# Editing a minibinder against a carboxymuconolactone decarboxylase-like protein

The target was a carboxymuconolactone decarboxylase-like domain-containing protein from Actinomycetota.

Target sequence: MPRIKAVTTGEAGPLLRTIYWFARRRFGAVPEPVAVSAHHRGLMMASARHELAVQKASKVLPASVRELAVYRVAQSLGCSWCVDFGTMLQRLDGLDIDRLKEIDNYAESDAYSAHERLAIAYADAMTSNPVSVTDEQVAELKDVFGEKGVIELSYQIGLENMRARVNSALGIVDQGFTSGDACRIPTP

Starting binder sequence: GRKFTRRERRLIRKIRRQNRRVFRNDDDDDLSDDEREFIMENFHETLMYYAEDNPELLEEYYDFLESQ

Co-folded model of the target and the binder:
Amino acid sequence: MPRIKAVTTGEAGPLLRTIYWFARRRFGAVPEPVAVSAHHRGLMMASARHELAVQKASKVLPASVRELAVYRVAQSLGCSWCVDFGTMLQRLDGLDIDRLKEIDNYAESDAYSAHERLAIAYADAMTSNPVSVTDEQVAELKDVFGEKGVIELSYQIGLENMRARVNSALGIVDQGFTSGDACRIPTP
Amino acid sequence: GRKFTRRERRLIRKIRRQNRRVFRNDDDDDLSDDEREFIMENFHETLMYYAEDNPELLEEYYDFLESQ
């Protein structure tokens, strides 16, 4: 159970009920982070604008590179909701999700390309405390992905750090998006 | 994508009017007029995107709006 109860459909006004309508059709359930954040409509809306803008702007990286980096952040920070939702997104993008069981061994696993390994390593370096990114690491990323790619990758990793930390702090856990059968619907 | 039929375009116009009516009267005091307009336009864009391949969503959404 989240530490802050999700806003239920019955408690919601027409605008939030419409968001829930679209979410149920898109994902099969209302994402719990949305329904929990709905207690603060201003920040919920700011987040929604930001998410849509970032998604629209993120045109440079291959999906596998971006989604593996984001997944690694989620895993590292223990956001089970993020891991569940991110795995579903990888599956929808046609990526091999079975390889995710090898991600802790990414540096040596044949399941990952050289570019994917760089992205996962960068996610680890950005997520460590303190941040451990080196000049050499950024230079190598720039050679592979260009300046736009480095900025896009850095932003995606940073955004997932924010999501994962907020979701974890609020006790938001796996909703069964990956299984498609075990959707955990928030109980009011 | 696929062009909408004449009947579908008429329904889309009804939907757009109902969106404005429903959300003009939403009593959420945390949202500015600009924020309400942003989300309303996003609902429209999202609906158009999905309805291209599943036009039955237009009637479903219209019925949903009427229930609000």

All structures and binding outcomes here come from computation, not from experiment.

## Step 1: Leu31→Asn/Glu60→Leu

Binder Leu31, in a loop, lay against target Arg41 and Met45, while Glu60 in the binder's third helix formed a salt bridge with target Arg25. Replacing them with asparagine and leucine was predicted to destabilize the complex severely, and the starting design remained the parent sequence. The variant could not be placed reliably on the target. Losing a nonpolar contact, a charge pair or both may have been responsible.

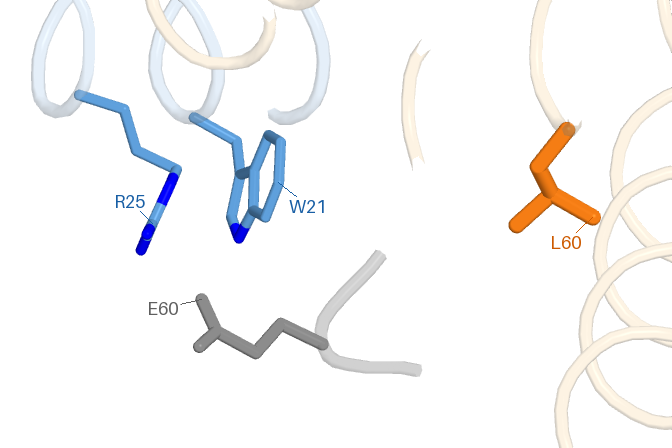
Glu60→Leu near target Trp21 and Arg25, with the variant overlaid on the earlier design's pose (old side chain gray, new side chain orange, target residues blue). In every panel, a dashed line is a polar contact in that particular model; the description keeps to bonds found in a majority of the models.

## Step 2: Glu35→Asp/Asn42→Tyr

Both edits fell in the binder's second helix, where Glu35 only grazed target Gly42, Met45 and Arg49, and Asn42 scarcely reached target Leu52. The variant came out ahead in the prediction and became the parent sequence.

Asp35 rested on target Met45 and formed a salt bridge with Arg49, while Tyr42 packed against target Leu52. Binder Tyr50 moved from target Arg26 to Ile185 and Pro186, and binder Phe43 lost contact with target Thr18. A better-placed carboxylate and a larger nonpolar surface could each have helped, but this step did not separate them.

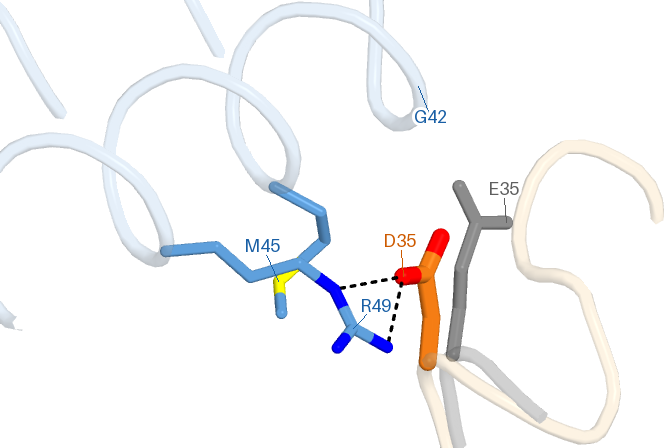
Glu35→Asp beside target Gly42, Met45 and Arg49.

## Step 3: Tyr50→Ala

Tyr50, in the binder's second helix, lay across Ile185, Pro186 and Pro188 of the target's C-terminal loop and hydrogen-bonded to the Pro186 backbone. Trimming it to alanine gave a predicted gain, and the edit joined the parent sequence.

Ala50 touched only target Ile185, but binder Tyr42 gained a hydrogen bond to target Arg26, and binder Glu60 a salt bridge with target Arg184. The bulky ring may have kept the loop and nearby side chains from settling into a better arrangement.

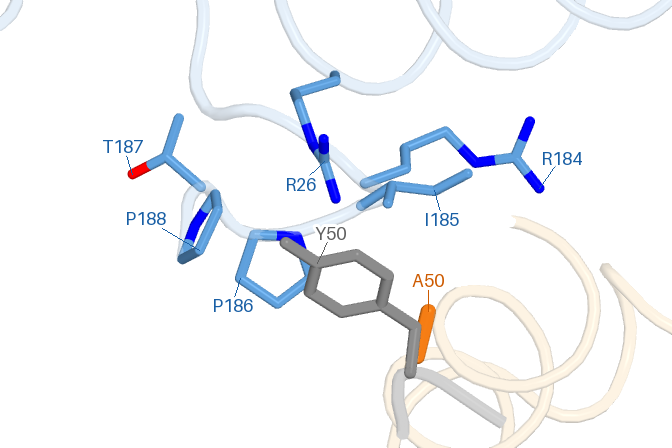
Tyr50→Ala with target Arg26 and the loop from Arg184 to Pro188.

## Step 4: Tyr49→Lys/Phe64→Leu

Tyr49, in the binder's second helix, rested on target Pro186, and Phe64 in the third covered target Arg17, Thr18 and Trp21. The pair of edits left predicted binding about level and was not retained.

Lys49 found no stable partner, Leu64 touched only target Trp21, and binder Gln68 reached target Pro14. Leucine may have preserved enough nonpolar packing, although offsetting effects could not be excluded.

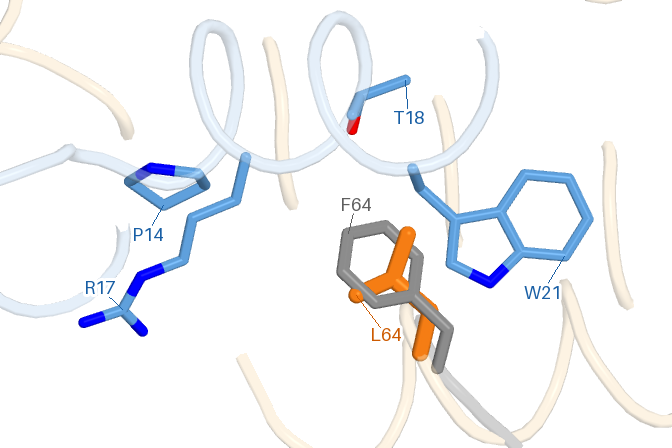
Phe64→Leu facing target Pro14, Arg17, Thr18 and Trp21.

## Step 5: Asp30→Ala

Binder Asp30, in the acidic loop before the second helix, leaned on target Arg41. With alanine there, the design was about as likely to bind, by the model, and the parent sequence stayed. Ala30 hardly reached the arginine, suggesting that the contact contributed little, perhaps because binder Asp28 already supplied the salt bridge.

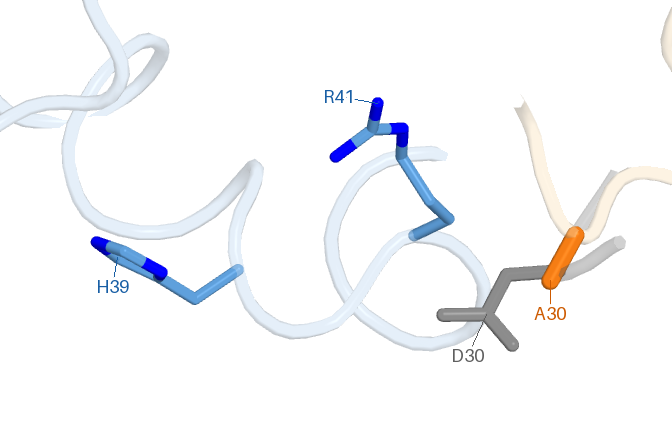
Asp30→Ala near target His39 and Arg41.

## Step 6: Tyr61→Phe

Tyr61, in the binder's third helix, sat against target Thr18, Trp21 and Phe22. Removing its hydroxyl made no appreciable difference to the prediction, and the edit was set aside. Phe61 touched the same residues, so the hydroxyl appeared dispensable.

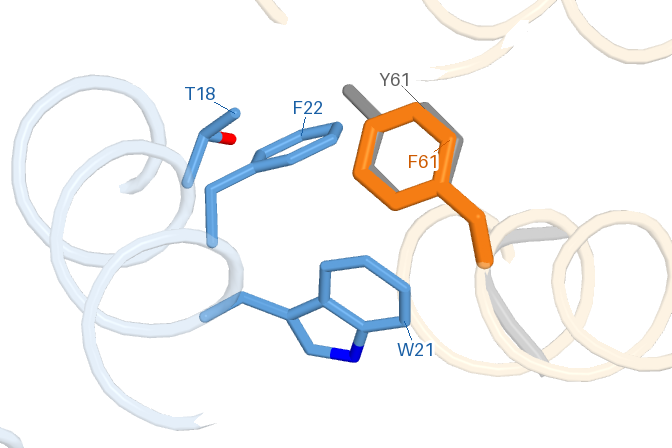
Tyr61→Phe against target Thr18, Trp21 and Phe22.

## Step 7: Asp35→Ile

Binder Asp35 packed against target Met45 and paired with Arg49. Isoleucine in its place came out behind in the prediction and was discarded.

Ile35 still met target Met45 but could not form the salt bridge. The backbone hydrogen bond from binder Asp34 to target Arg49 also disappeared, as did the contacts of binder Asp30 with target Arg41 and binder Leu31 with target Leu15. Nonpolar packing apparently could not replace the charge pair.

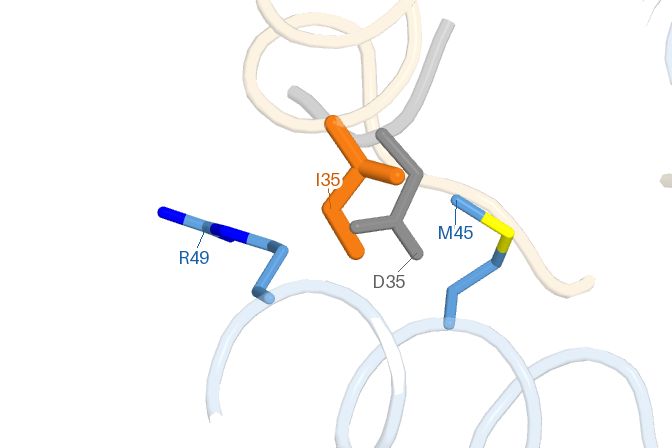
Asp35→Ile next to target Met45 and Arg49.

## Step 8: Phe64→Arg

Binder Phe64, whose ring covered target Arg17, Thr18 and Trp21, was exchanged for arginine. The result was a predicted loss, so phenylalanine stayed.

Arg64 packed on target Thr18 and Trp21 and hydrogen-bonded to Thr18, but left Arg17. Among other shifts, binder Glu60 gained a salt bridge with target Arg25, while binder Tyr42 lost its bond to target Arg26. A positive charge near target Arg17, in place of a nonpolar ring, may have cost more than the new bonds returned.

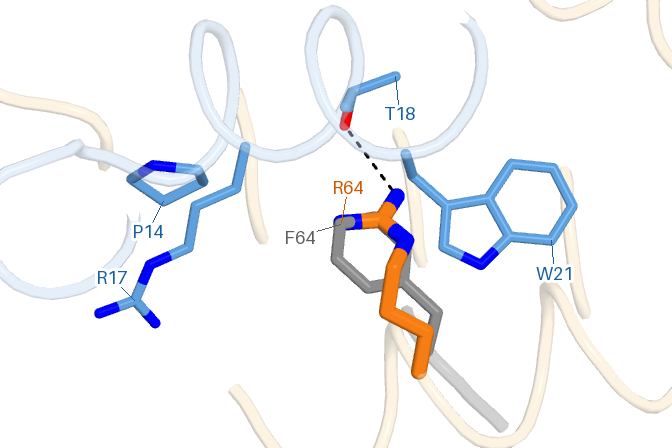
Phe64→Arg alongside target Pro14, Arg17, Thr18 and Trp21.

## Step 9: Asp30→Glu/Tyr49→Glu

Binder Asp30 touched target Arg41, and binder Tyr49 touched target Pro186. Glutamate at both positions was predicted to be roughly neutral, and neither edit was kept.

Glu30 stayed against target Arg41 and added a hydrogen bond to its backbone, whereas Glu49 made no lasting contact. Together with steps 4 and 5, this suggested that both positions were peripheral.

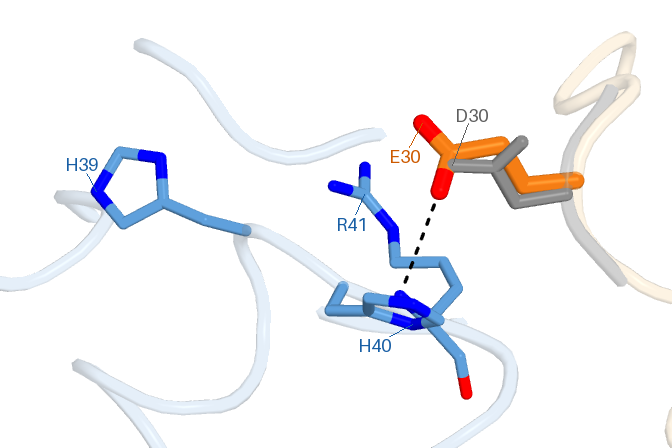
Asp30→Glu beside target His39, His40 and Arg41.

## Step 10: Asp35→Glu

This edit restored the starting residue at binder position 35, where aspartate engaged target Met45 and Arg49. The variant was less likely to bind, by the model, and was dropped.

Glu35 only brushed those residues, and binder Asp34 lost its backbone hydrogen bond to target Arg49. Because the charge was unchanged, the extra methylene probably misplaced the carboxylate. This isolated reversal also supported a contribution from Asp35 in step 2.

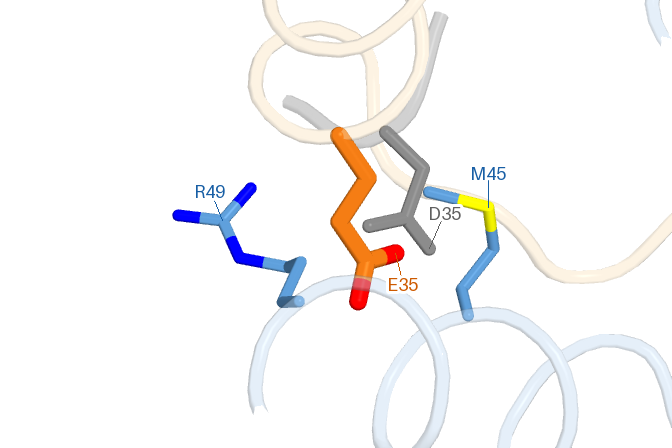
Asp35→Glu close to target Met45 and Arg49.

## Step 11: Phe38→Leu

Phe38, in the binder's second helix, spanned target Met45, Arg49 and Leu52. Leucine there was predicted to destabilize the complex and was not adopted.

Leu38 reached only target Arg49. The binder's acidic loop also rearranged, with Asp29 taking over from Asp28 in the salt bridge to target Arg41. The smaller side chain probably left the nonpolar surface of target Met45 and Leu52 poorly covered.

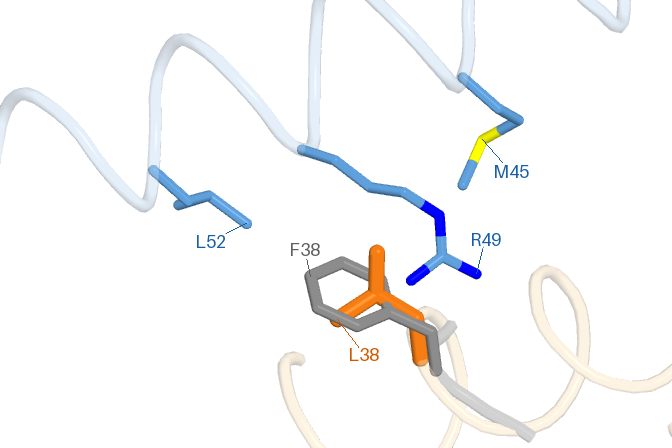
Phe38→Leu over target Met45, Arg49 and Leu52.

## Step 12: Tyr61→Arg

Binder Tyr61, packed against target Thr18, Trp21 and Phe22, was changed to arginine. The variant drew about even in the prediction, leaving the parent sequence in place.

Arg61 kept those neighbours and added a hydrogen bond to target Thr18. Elsewhere, binder Glu60 paired with target Arg25 and binder Leu31 lost target Met45. Arginine's long aliphatic stem and flat guanidinium group may have stood in for the ring.

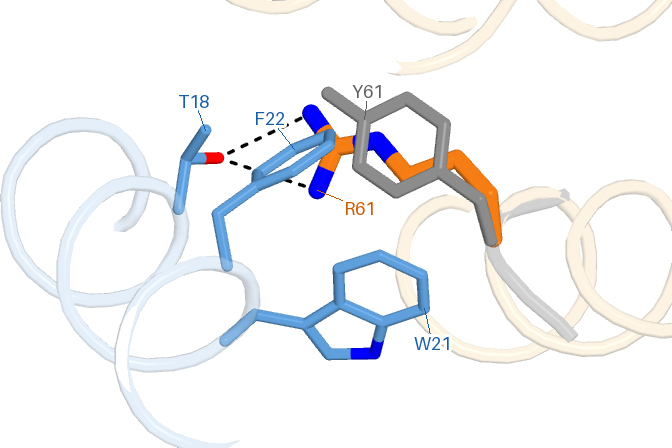
Tyr61→Arg among target Thr18, Trp21 and Phe22.

## Step 13: Asp28→Gly/Phe64→Tyr

Asp28, in the binder's loop, packed against target Arg41 and formed a salt bridge with it, while binder Phe64 lay on target Arg17, Thr18 and Trp21. The combination fell behind in the prediction and was abandoned.

Gly28 held target Arg41 only by a backbone hydrogen bond. Binder Asp29 shifted to target Gly13 and Leu15, and binder Asp30 and Leu31 lost contact with target Arg41 and Met45, respectively. Tyr64 hydrogen-bonded to target Thr18 and the Arg17 backbone but no longer packed on Arg17. The missing salt bridge, a looser loop or the added hydroxyl could each have contributed.

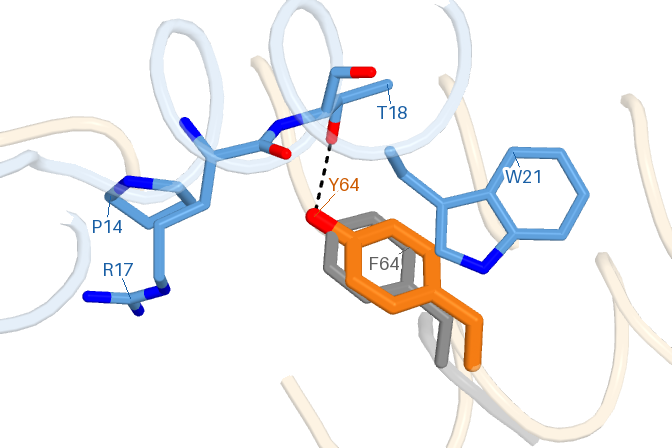
Phe64→Tyr with target Pro14, Arg17, Thr18 and Trp21.

## Step 14: Phe23→Tyr/Asp35→Ala

Phe23, in the binder's first helix, rested on target Leu15 and Thr18, and binder Asp35 engaged target Met45 and Arg49. A predicted loss followed the two edits, and neither was carried forward.

Tyr23 kept the same contacts, but Ala35 scarcely reached its neighbours. Binder Asp34 traded its backbone hydrogen bond to target Arg49 for a salt bridge, and binder Ile39 lost target Ile19. Steps 7 and 10 made removal of Asp35 the likelier cause, although Tyr23 was never tested alone.

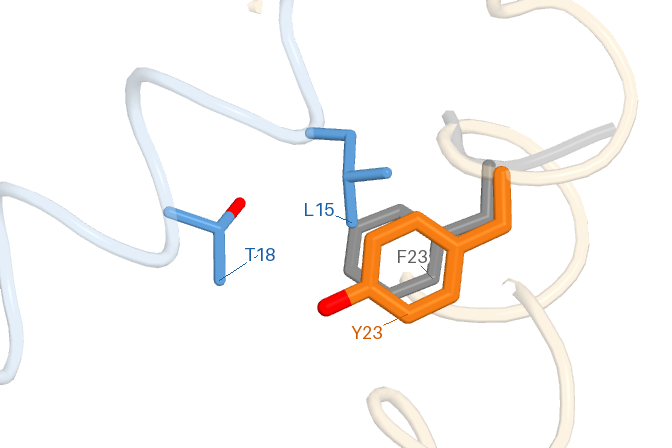
Phe23→Tyr next to target Leu15 and Thr18.

## Step 15: Tyr49→Asp

Binder Tyr49, lying on target Pro186, was replaced with aspartate. The prediction was essentially unchanged, as was the parent sequence. Like lysine and glutamate before it, Asp49 had no persistent partner, and binder Phe23 lost contact with target Thr18. The ring's contact with the proline appeared expendable.

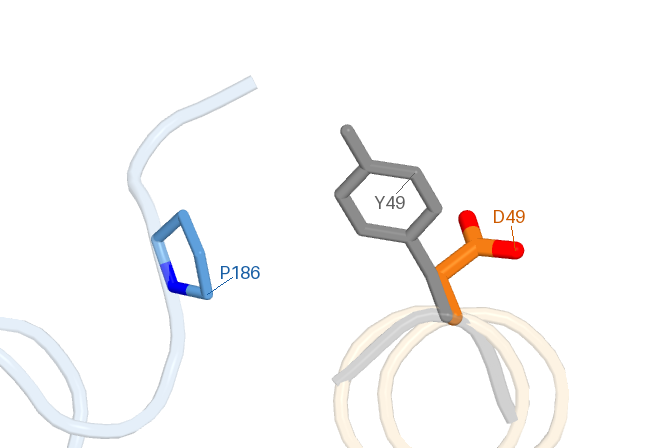
Tyr49→Asp near target Pro186.

## Final design: Glu35→Asp/Asn42→Tyr/Tyr50→Ala

The best design was the one reached in step 3. It came out far ahead of the start in the prediction, with a confidently modelled interface.

Final binder sequence: GRKFTRRERRLIRKIRRQNRRVFRNDDDDDLSDDDREFIMEYFHETLMYAAEDNPELLEEYYDFLESQ

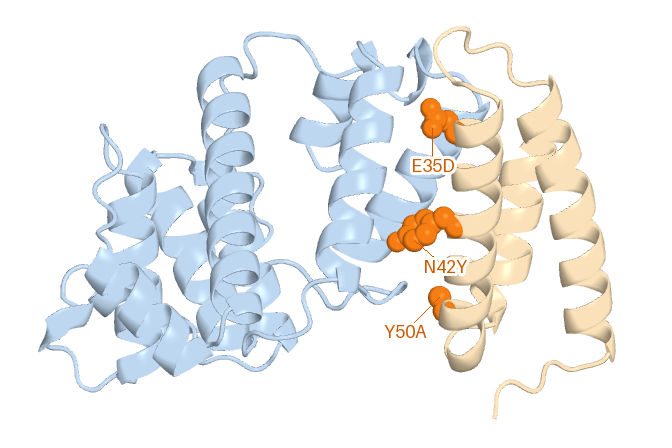
The final complex, with the target in pale blue, the binder in pale orange and the side chains that differ from the start as orange spheres.

## What the predictions favored

The clearest preferences lay in the binder's second helix. Position 35 favored aspartate, whose charge and short reach suited target Arg49. Position 38 favored phenylalanine over leucine for covering target Met45 and Leu52, and position 50 favored alanine over tyrosine beside the target's C-terminal loop. Tyr42 bridged target Leu52 and Arg26, though its effect was never isolated.

Binder Phe23, Ile39, Phe43, Thr46 and Leu47 covered the largely nonpolar target surface of Leu15, Thr18, Ile19 and Phe22, but their individual importance was untested. Nearby, position 61 accepted tyrosine, phenylalanine or arginine, all large enough to keep its packing, whereas position 64 seemed to prefer a nonpolar side chain. Positions 30 and 49 tolerated every substitution tried.

The predictions argued against replacing Asp35, even with glutamate, and against leucine at 38, tyrosine at 50 and arginine at 64. They also advised caution with binder Asp28, Leu31 and Glu60, which all met target arginines and were altered only in paired edits that lowered predicted binding.